Researcher: What is the target, and where is the site?

Modeller: It is a Phycisphaerae protein containing a transcription elongation factor GreA/GreB N-terminal domain, and our sequence may be just one domain of it. The site is a helical surface rich in arginine.

Researcher: The target sequence is: MQSVTVILEHRDHTDLIKLLETRIRSERARAAAYKRLDDHSNAYFSKMEHERLVELKEAMVSGLQHLDDGNA

The starting binder, a nanobody numbered sequentially along its chain, is: QVQLQESGGGLVQAGGSLRLSCAASGTILSEYVVGWYRQAPGKERELVAGIFPDGFTLYADSVKGRFTISRDNAKNTVYLQMNSLKPEDTAVYYCAVERPSAYSDGVEYEYWGQGTQVTVSS

Here is the predicted structure of the unmutated complex.
């Protein structure tokens, strides 16, 4: 696994979280629609992508919390 | 009150085209997942095409390349352009708006139109 570290202004971090939330809702809805189509492969991939994006959002929120705690 | 009105159905020869419309009142279609479903006699209702708030579209394999779902936000209307029609496309077509559940296969909100008949003769 490769990782990168970036430094973001607080407002850019907030904007990225909003974009992530939009994508999270979209992947959830896609998984449900693909399941109705009996497209189990795409339903599974959309479900897995939804879960990955939720974990990413939680990590980004946790990073913001650490910055606020450090400045307090 | 949400009301959905389908139109554009009819009788068409195989290879022909039809455009179905789903006009809505009481809601803003661009905020929901909108689907076209169809039901032939003796068969279960099936999803044919869907359009999402972000513009993503998907199709049943049986109609890919022949059908196109689209949305006109100014008219609060969703369309289904049906080309290269086959006798097996014969069905009642329904427009539905819905909000899928985050945690299950069910939906939180669901409204259906009355349906419009499409008949494709050979």
């Amino acid at each position: 696994m490769q990782s990168v570290t970036v430094i973001l202004e607080h407002r850019d971090h907030t904007d990225l979280i909003k974009l992530l939330e939009t994508r999270i809702r979209s992947e959830r809805a896609r998984a449900a629609a693909y399941k109705r189509l009996d497209d189990h492969s795409n339903a599974y991939f959309s479900k897995m992508e939804h879960e990955r994006l939720v974990e990413l959002k939680e990590a980004m929120v946790s990073g913001l919390q650490h910055l606020d705690d450090g400045n307090a | 009150q949400v009301q959905l009105q389908e139109s554009g159905g009819g009788l068409v020869q195989a290879g022909g085209s039809l455009r179905l419309s789903c006009a809505a009142s009481g809601t803003i279609l661009s905020e929901y997942v909108v689907g076209w479903y169809r039901q032939a006699p003796g068969k279960e209702r099936e999803l044919v095409a869907g359009i999402f708030p972000d513009g993503f579209t998907l199709y049943a394999d049986s109609v890919k390349g022949r059908f196109t779902i689209s949305r006109d936000n100014a008219k609060n209307t969703v369309y289904l352009q049906m080309n290269s029609l086959k006798p097996e496309d014969t069905a009642v077509y329904y427009c539905a708006v819905e909000r899928p559940s985050a945690y299950s296969d069910g939906v939180e909100y669901e409204y259906w139109g009355q349906g419009t008949q499409v008949t494709v003769s050979s």

Modeller: Every structure and outcome here is computed, and none comes from an experiment. Each mutant is compared with the reference, the best design so far, initially the starting nanobody. Edited residues are always the binder's.

Researcher: Take p.Glu98Ser with p.Pro100Gln, in CDR3. Glu98 forms a salt bridge with target Arg36, and Pro100 rests on target Ala29.

Modeller: The pair is predicted to be neutral, so the reference stays. Ser98 loses the bridge, while Gln100 still meets Ala29. The pose shifts, bringing binder Tyr103 against target Ala32, Ala33 and Arg36, which may compensate.

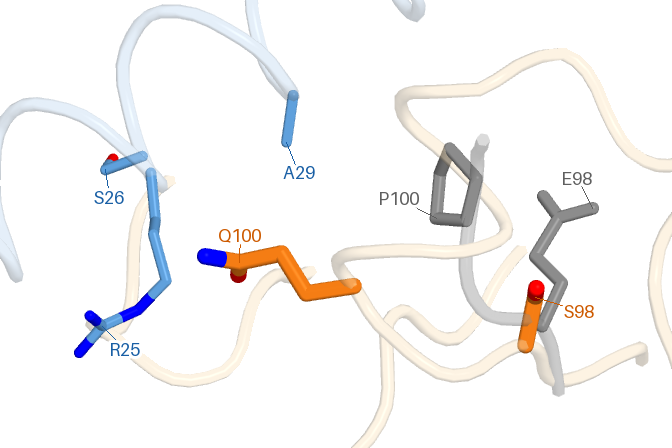
p.Pro100Gln and p.Glu98Ser near target Arg25, Ser26 and Ala29, with the old binder laid onto the new pose, old side chains gray, new ones orange and target residues blue. These views use one predicted model apiece and draw its polar contacts as dashes; the text counts only contacts that most of the models share.

Researcher: What about p.Phe52Ser and p.Ala102Val? Phe52, in CDR2, lies against target Ala29 and Arg30, and Ala102 grazes target Arg28.

Modeller: This mutant is disfavored by the calculation and has no reliable pose. Serine probably cannot replace the ring's broad nonpolar surface, though the edits aren't separated.

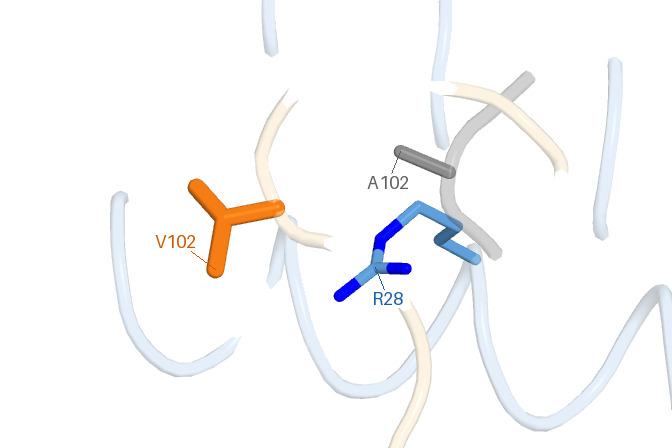
p.Ala102Val near target Arg28, with the mutant laid onto the reference pose.

Researcher: And p.Asp54Arg, p.Phe56Leu and p.Glu98Tyr? The acids pair with target Arg30 and Arg36 respectively, while Phe56 leans on target Arg30 and Tyr34.

Modeller: Together they are predicted to be deleterious, and the binder's placement becomes uncertain. Removing both acids and adding a positive charge plausibly suits an arginine-rich helix poorly.

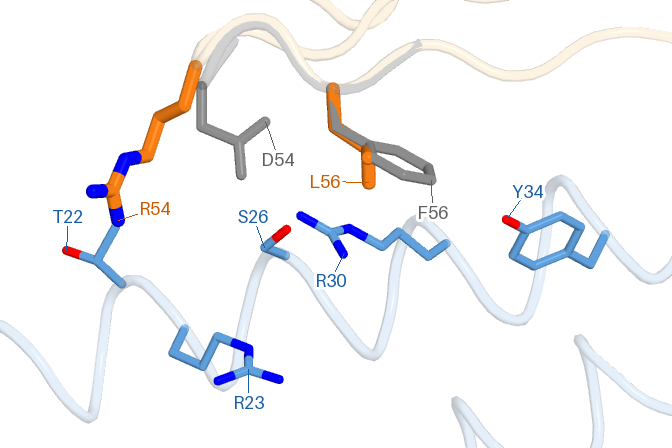
p.Phe56Leu and p.Asp54Arg near target Arg23, Ser26, Arg30 and Tyr34, overlaid on the reference pose.

Researcher: How about p.Leu58Tyr with p.Glu98Pro? Leu58, in CDR2, contacts target Ala33 and Tyr34, and Glu98 has its bridge to Arg36.

Modeller: The mutant is predicted to bind more weakly. No dependable pose emerges, but tyrosine may be too bulky there, or proline may distort the base of CDR3.

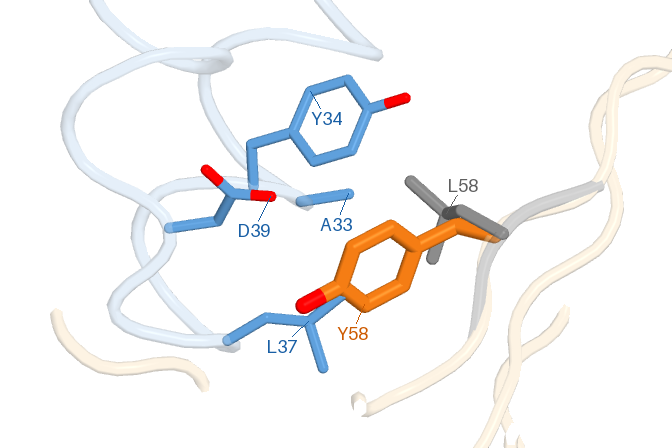
p.Leu58Tyr near target Ala33, Tyr34 and Leu37, overlaid on the reference pose.

Researcher: Consider p.Leu58Arg, p.Tyr59Phe and p.Ser101Glu. Besides that leucine's contacts, Tyr59 brushes target Leu37 and Ser101 brushes target Arg28.

Modeller: These are predicted to be damaging, leaving the complex ill defined. A charged side chain at 58 may be a poor match for the largely nonpolar patch beneath it, although the other edits could contribute.

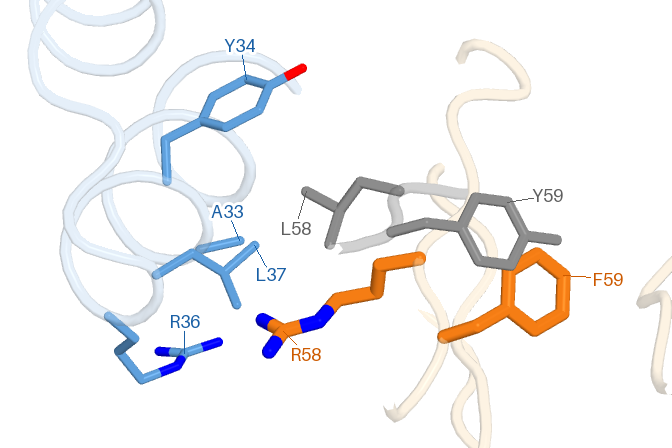
p.Leu58Arg and p.Tyr59Phe beside target Ala33, Tyr34, Arg36 and Leu37.

Researcher: What of p.Glu31Asp and p.Phe56Gly? Glu31, in CDR1, has no lasting partner, and Phe56 sits against target Arg30 and Tyr34.

Modeller: This mutant is predicted to bind much more tightly and becomes the reference. Asp31 just reaches target Arg25, and Gly56 only skims Arg30. However, binder Asp54 now settles against target Ser26 with a backbone hydrogen bond. Glycine's small size and flexibility may let CDR2 fit closer, though neither edit is tested alone.

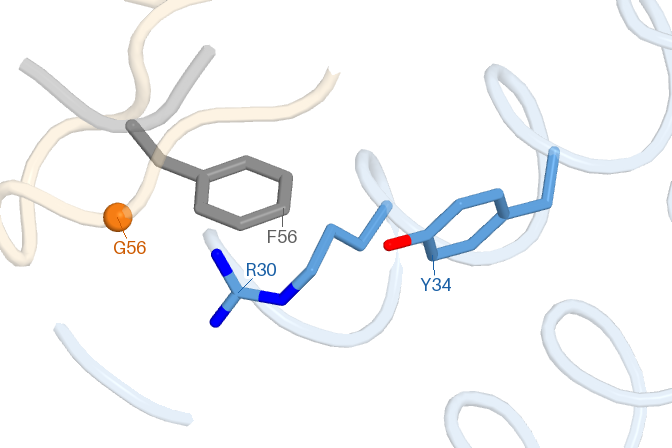
p.Phe56Gly beside target Arg30 and Tyr34.

Researcher: Now p.Pro53Met and p.Val107Pro. Pro53 lightly touches target Thr22, Arg25 and Ser26, while Val107 makes a backbone hydrogen bond to target Arg36.

Modeller: The calculation disfavors them. Met53 gains contact with Arg25 and a backbone hydrogen bond to Ser26, but Pro107 loses Arg36, and binder Arg99 approaches the like-charged Arg25. Those costs may outweigh the gains.

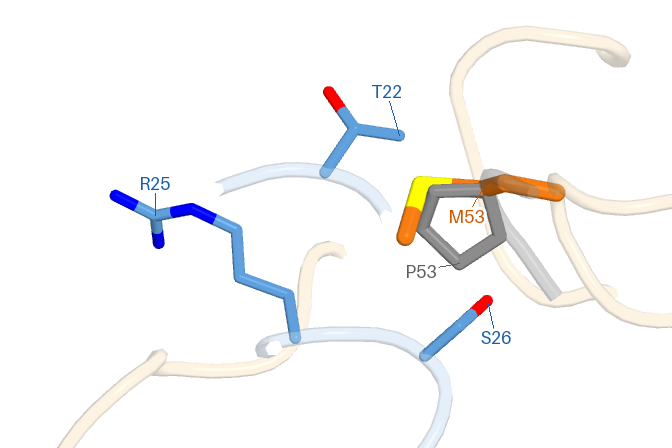
p.Pro53Met beside target Thr22, Arg25 and Ser26.

Researcher: What happens with p.Asp54Asn, p.Tyr59Ser and p.Ser101Gly? Asp54 bridges to target Arg23 and Arg30 and bonds to Ser26, though it lies near the acidic Glu27. Tyr59 and Ser101 only skim target Leu37 and Arg28.

Modeller: That is predicted to be severely damaging, with no trustworthy pose. Asparagine keeps aspartate's shape without its charge, so lost salt bridges are a likely, if unisolated, cause.

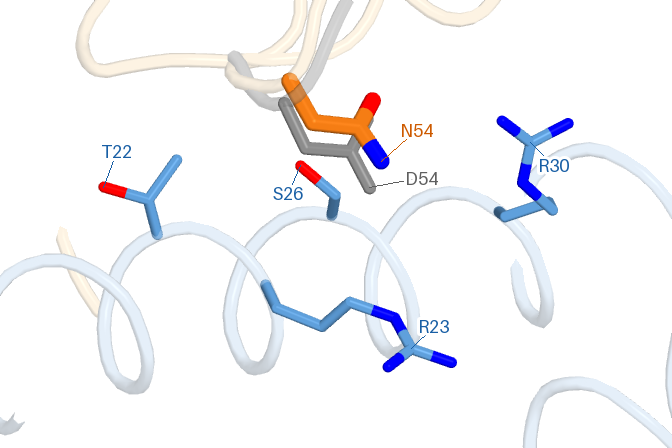
p.Asp54Asn beside target Thr22, Arg23, Ser26 and Arg30.

Researcher: And p.Asp54Gly, p.Thr57Pro and p.Pro100Trp? Asp54 has those same bridges, Thr57 has no persistent contact, and Pro100 now rests on target Arg25.

Modeller: Weaker binding is predicted. In a shifted pose, Trp100 covers target Arg28, Ala29 and Ala32, and Pro57 grazes Arg30. Gly54 retains only a faint touch on Arg23, so the added surface apparently fails to repay the missing charge pairs.

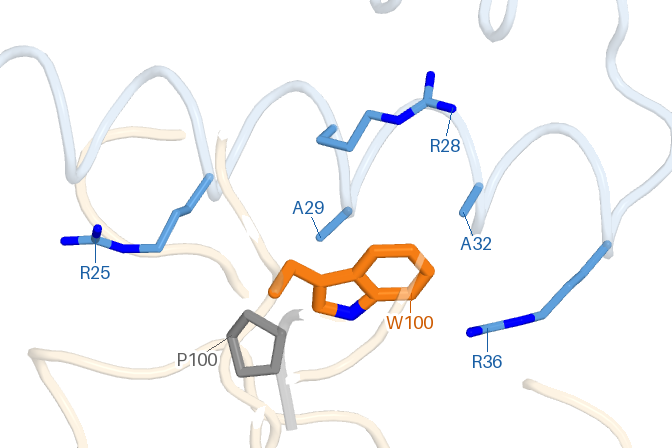
p.Pro100Trp beside target Arg25, Arg28, Ala29 and Ala32.

Researcher: Take p.Phe52Trp with p.Tyr109Trp. Phe52 lies across target Ser26, Ala29 and Arg30, and Tyr109 just reaches target Arg36.

Modeller: The pair is strongly disfavored by the calculation. Trp52 adds target Ala33 and a hydrogen bond to the Ser26 backbone, but binder Asp54 loses its hold on Ser26, and Trp109 leaves the target. The larger ring at 52 may displace its neighbor.

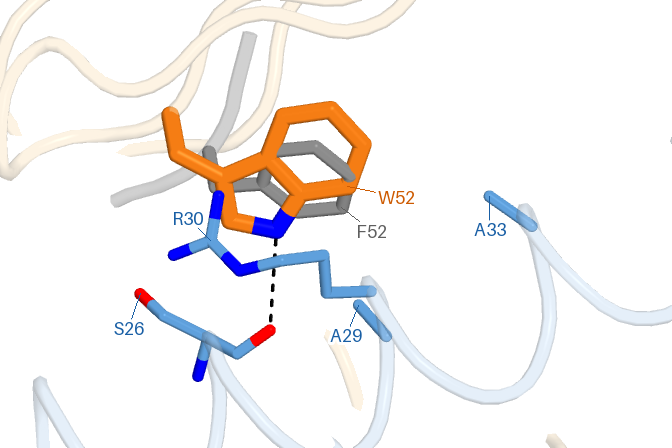
p.Phe52Trp beside target Ser26, Ala29, Arg30 and Ala33.

Researcher: Suppose p.Tyr109Trp comes with p.Ser104Trp instead. The old residues lightly touch target Arg36 and Arg28, respectively.

Modeller: These are predicted to be tolerated, leaving the reference unchanged. Trp104 remains marginal and Trp109 again makes no lasting contact, while binder Ala102 and Tyr103 reach target His50 and Val54. This points to Trp52 as the previous mutant's main problem.

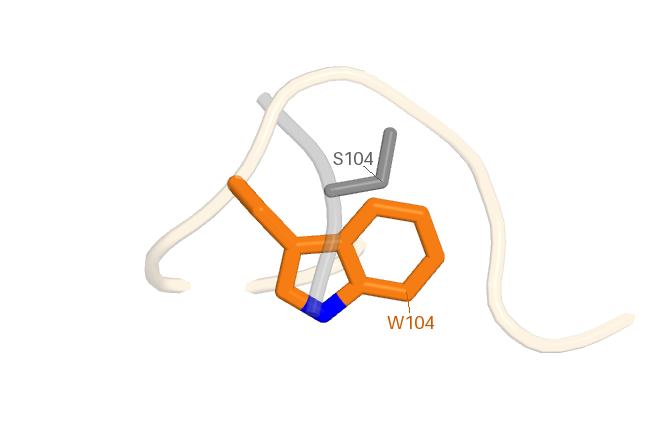
p.Ser104Trp, with no target residue close enough to be drawn.

Researcher: How about p.Gly56Phe, p.Val107Ile and p.Tyr109Gln? Gly56 skims target Arg30, Val107 bonds to target Arg36 through its backbone, and Tyr109 brushes that arginine.

Modeller: Binding is predicted to be far weaker, and the pose is unresolved. Restoring phenylalanine may undo the closer CDR2 fit, though the CDR3 edits could also matter.

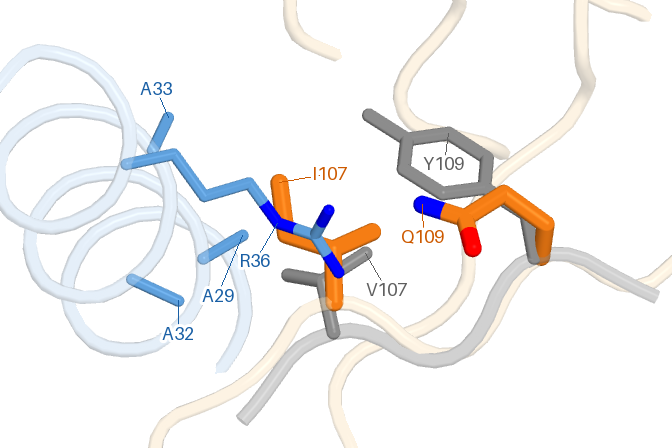
p.Val107Ile and p.Tyr109Gln near target Ala29, Ala32, Ala33 and Arg36.

Researcher: And p.Pro53Glu, p.Gly56Ala and p.Ser101Ile? All touch the target lightly: Pro53 at Thr22, Arg25 and Ser26, Gly56 at Arg30, and Ser101 at Arg28.

Modeller: They are predicted to be highly deleterious. Without a credible pose, contacts cannot explain it, but replacing both a proline and a glycine could reshape the CDR2 turn.

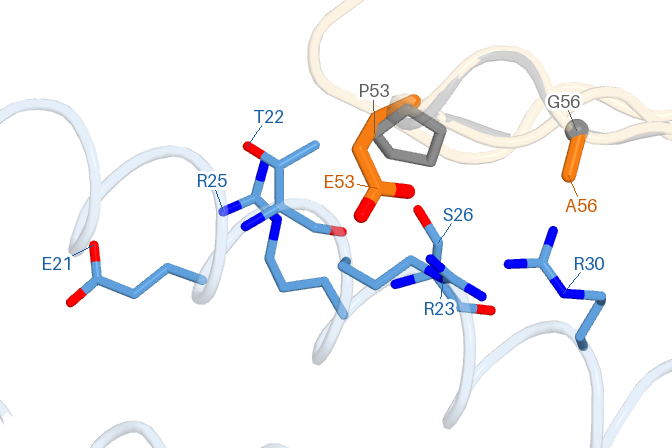
p.Pro53Glu and p.Gly56Ala near target Thr22, Arg25, Ser26 and Arg30, overlaid on the reference pose.

Researcher: What about p.Leu58Val and p.Ser104Thr? Leu58 lies against target Ala33 and Tyr34, and Ser104 grazes target Arg28.

Modeller: The predicted effect is neutral, so neither is kept. Val58 meets target Arg30, Tyr34 and Leu37, suggesting that a smaller aliphatic side chain serves too. Thr104 makes a backbone hydrogen bond to Arg28, and binder Asp105 a salt bridge with it, without evident net gain.

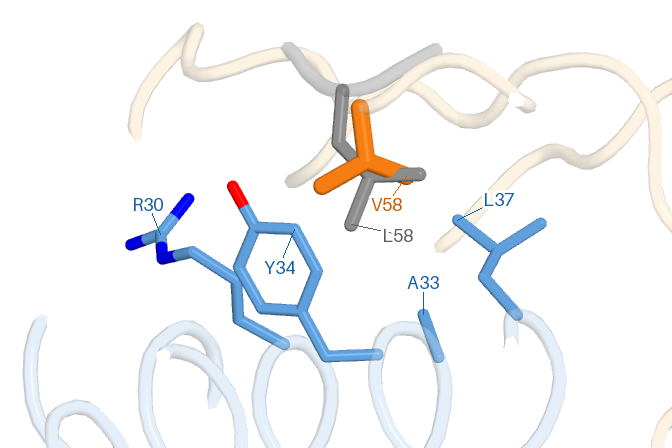
p.Leu58Val beside target Arg30, Ala33, Tyr34 and Leu37.

Researcher: Now pair p.Leu58Val with p.Val33Thr. Leu58 has the same partners, and Val33, in CDR1, only just meets target Ala29.

Modeller: This is predicted to be advantageous, and both edits enter the reference. Thr33 sits more firmly on Ala29, Val58 keeps Tyr34, and binder Phe52 extends to target Ala33, although Pro100 loosens from Arg25. Since Val58 came with no gain before, Thr33 may be what helps, perhaps by seating the binder more snugly.

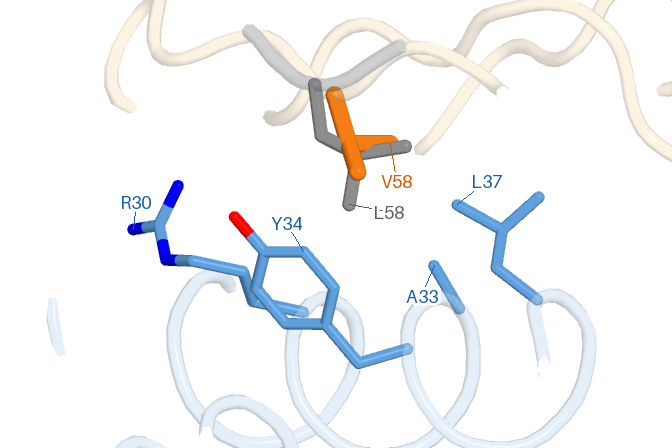
p.Leu58Val with target Arg30, Ala33, Tyr34 and Leu37 around it.

Researcher: Consider p.Leu29Ser, p.Pro100Tyr and p.Ala102Val. Leu29, in CDR1, and Ala102 have no stable partners, while Pro100 brushes target Arg25 and Arg28.

Modeller: The set is predicted to be beneficial and gives the new reference. Tyr100 lies against target Arg28 and Ala29, with a backbone hydrogen bond to Arg25. Val102 meets target Glu21, Ile24 and Arg25, while Ser29 stays clear. Binder Glu108 gains a bridge to Arg25, though Arg99 also nears that charge and Asp54 loses target Arg23. Broader CDR3 packing probably outweighs those costs.

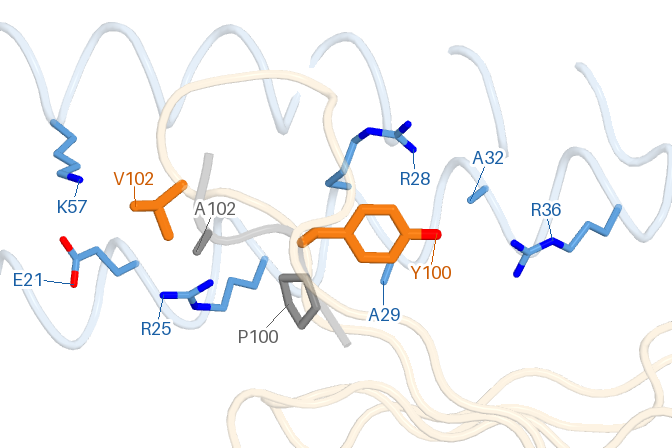
p.Pro100Tyr and p.Ala102Val beside target Glu21, Arg25, Arg28 and Ala29.

Researcher: What of p.Tyr59Asp and p.Tyr100Phe? Tyr59 skims target Leu37, and Tyr100 has the contacts you just described.

Modeller: Both are predicted to be tolerated together, and the reference stands. Asp59 still skims Leu37, and Phe100 reproduces the tyrosine's contacts, so the hydroxyl seems dispensable.

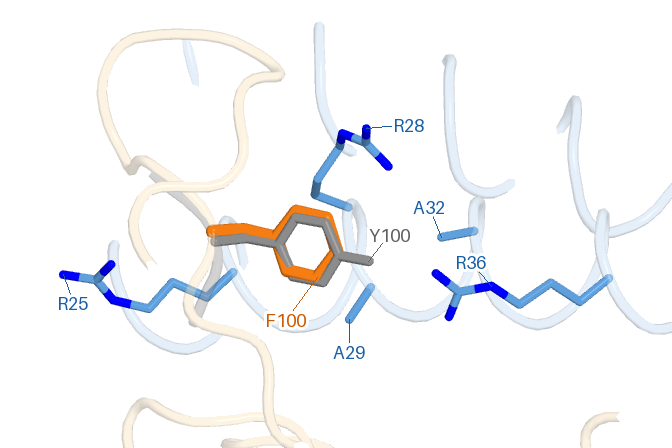
p.Tyr100Phe beside target Arg25, Arg28, Ala29 and Ala32.

Researcher: And p.Pro53Leu with p.Tyr100Gly? Pro53 now rests on target Ser26, while Tyr100 bonds to Arg25 and covers Arg28 and Ala29.

Modeller: The mutant is predicted to bind more weakly. Leu53 reaches target Thr22 and Arg25 and makes a backbone hydrogen bond to Ser26. Gly100 keeps the backbone bond to Arg25 but uncovers Arg28 and Ala29. Losing that packing, or proline's rigidity at 53, may be responsible.

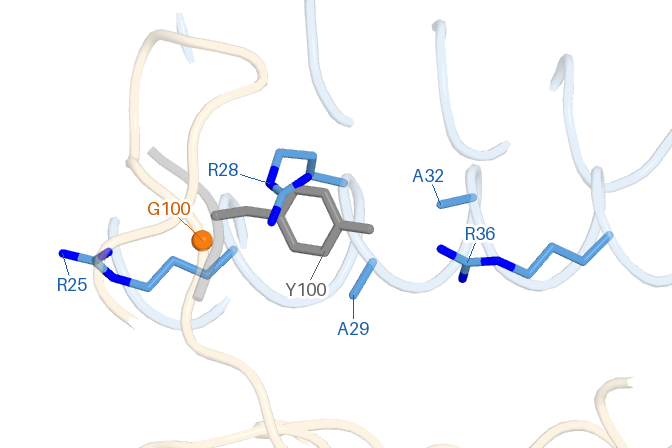
p.Tyr100Gly beside target Arg25, Arg28, Ala29 and Ala32.

Researcher: How about p.Phe52Tyr and p.Tyr100Asp? Phe52 spans target Ser26, Ala29, Arg30 and Ala33, and Tyr100 again engages Arg25, Arg28 and Ala29.

Modeller: The calculation disfavors this pair. Tyr52 loses Ala33, and Asp100 trades the tyrosine's contacts for a salt bridge with Arg28. Binder Asp31 gains a bridge to Arg25, but Glu108 loses its own, and binder Leu47 and Glu98 release target Arg36. The new charge pairs apparently cannot make up for what is lost.

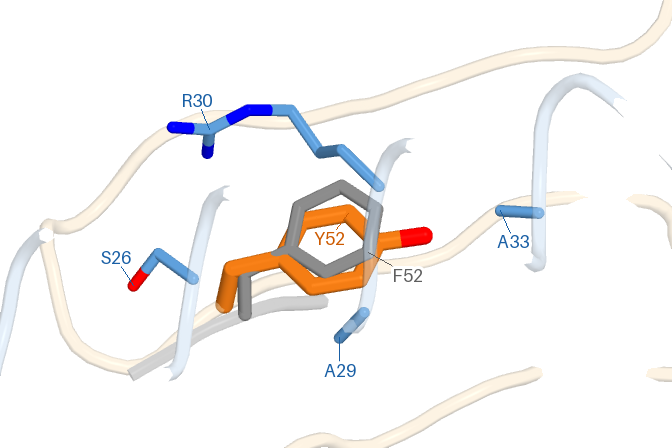
p.Phe52Tyr beside target Ser26, Ala29, Arg30 and Ala33.

Researcher: Which design comes out best overall?

Modeller: The one carrying p.Leu29Ser, p.Glu31Asp, p.Val33Thr, p.Phe56Gly, p.Leu58Val, p.Pro100Tyr and p.Ala102Val. It is predicted to bind much more tightly than the starting nanobody, with a confidently modelled interface.

Its sequence is: QVQLQESGGGLVQAGGSLRLSCAASGTISSDYTVGWYRQAPGKERELVAGIFPDGGTVYADSVKGRFTISRDNAKNTVYLQMNSLKPEDTAVYYCAVERYSVYSDGVEYEYWGQGTQVTVSS

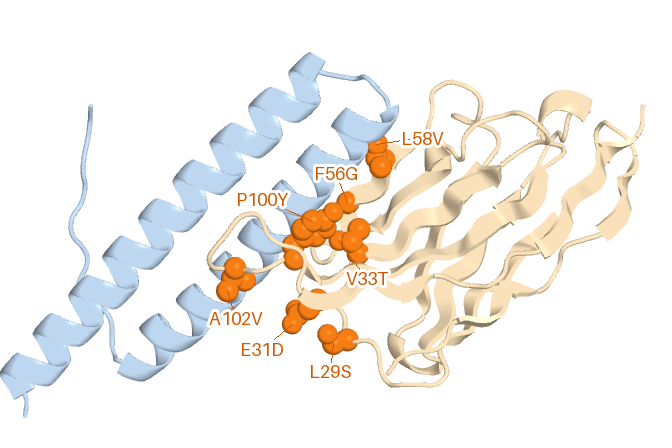
The whole final complex, with the target pale blue, the binder pale orange and side chains that differ from the start as orange spheres.

Researcher: So what does this target want from a binder?

Modeller: The predictions favor close packing along the helix, with acids placed to meet its arginines. On the binder, Phe52 covers target Ser26, Ala29, Arg30 and Ala33, with Thr33 also on Ala29. Asp54 pairs with target Arg30, Glu108 with Arg25 and Glu98 with Arg36, although that last bridge can be traded away when the pose shifts. Framework residues Tyr37 and Leu47 also engage target Arg36.

The favored CDR2 has proline at 53, glycine at 56 and leucine or valine at 58, against target Tyr34. In CDR3, tyrosine or phenylalanine at 100 covers target Arg28 and Ala29, and valine at 102 reaches target Ile24. Binder positions 59, 104 and 109 appear more permissive.

Most edits come in groups, so the cautions are inferences. The predictions favor keeping the charge at 54, the phenylalanine at 52 and the CDR2 proline and glycine. They argue against tyrosine or arginine at 58, proline at 98 or 107, and glycine or aspartate at 100, and against adding a contact that displaces those already holding the helix.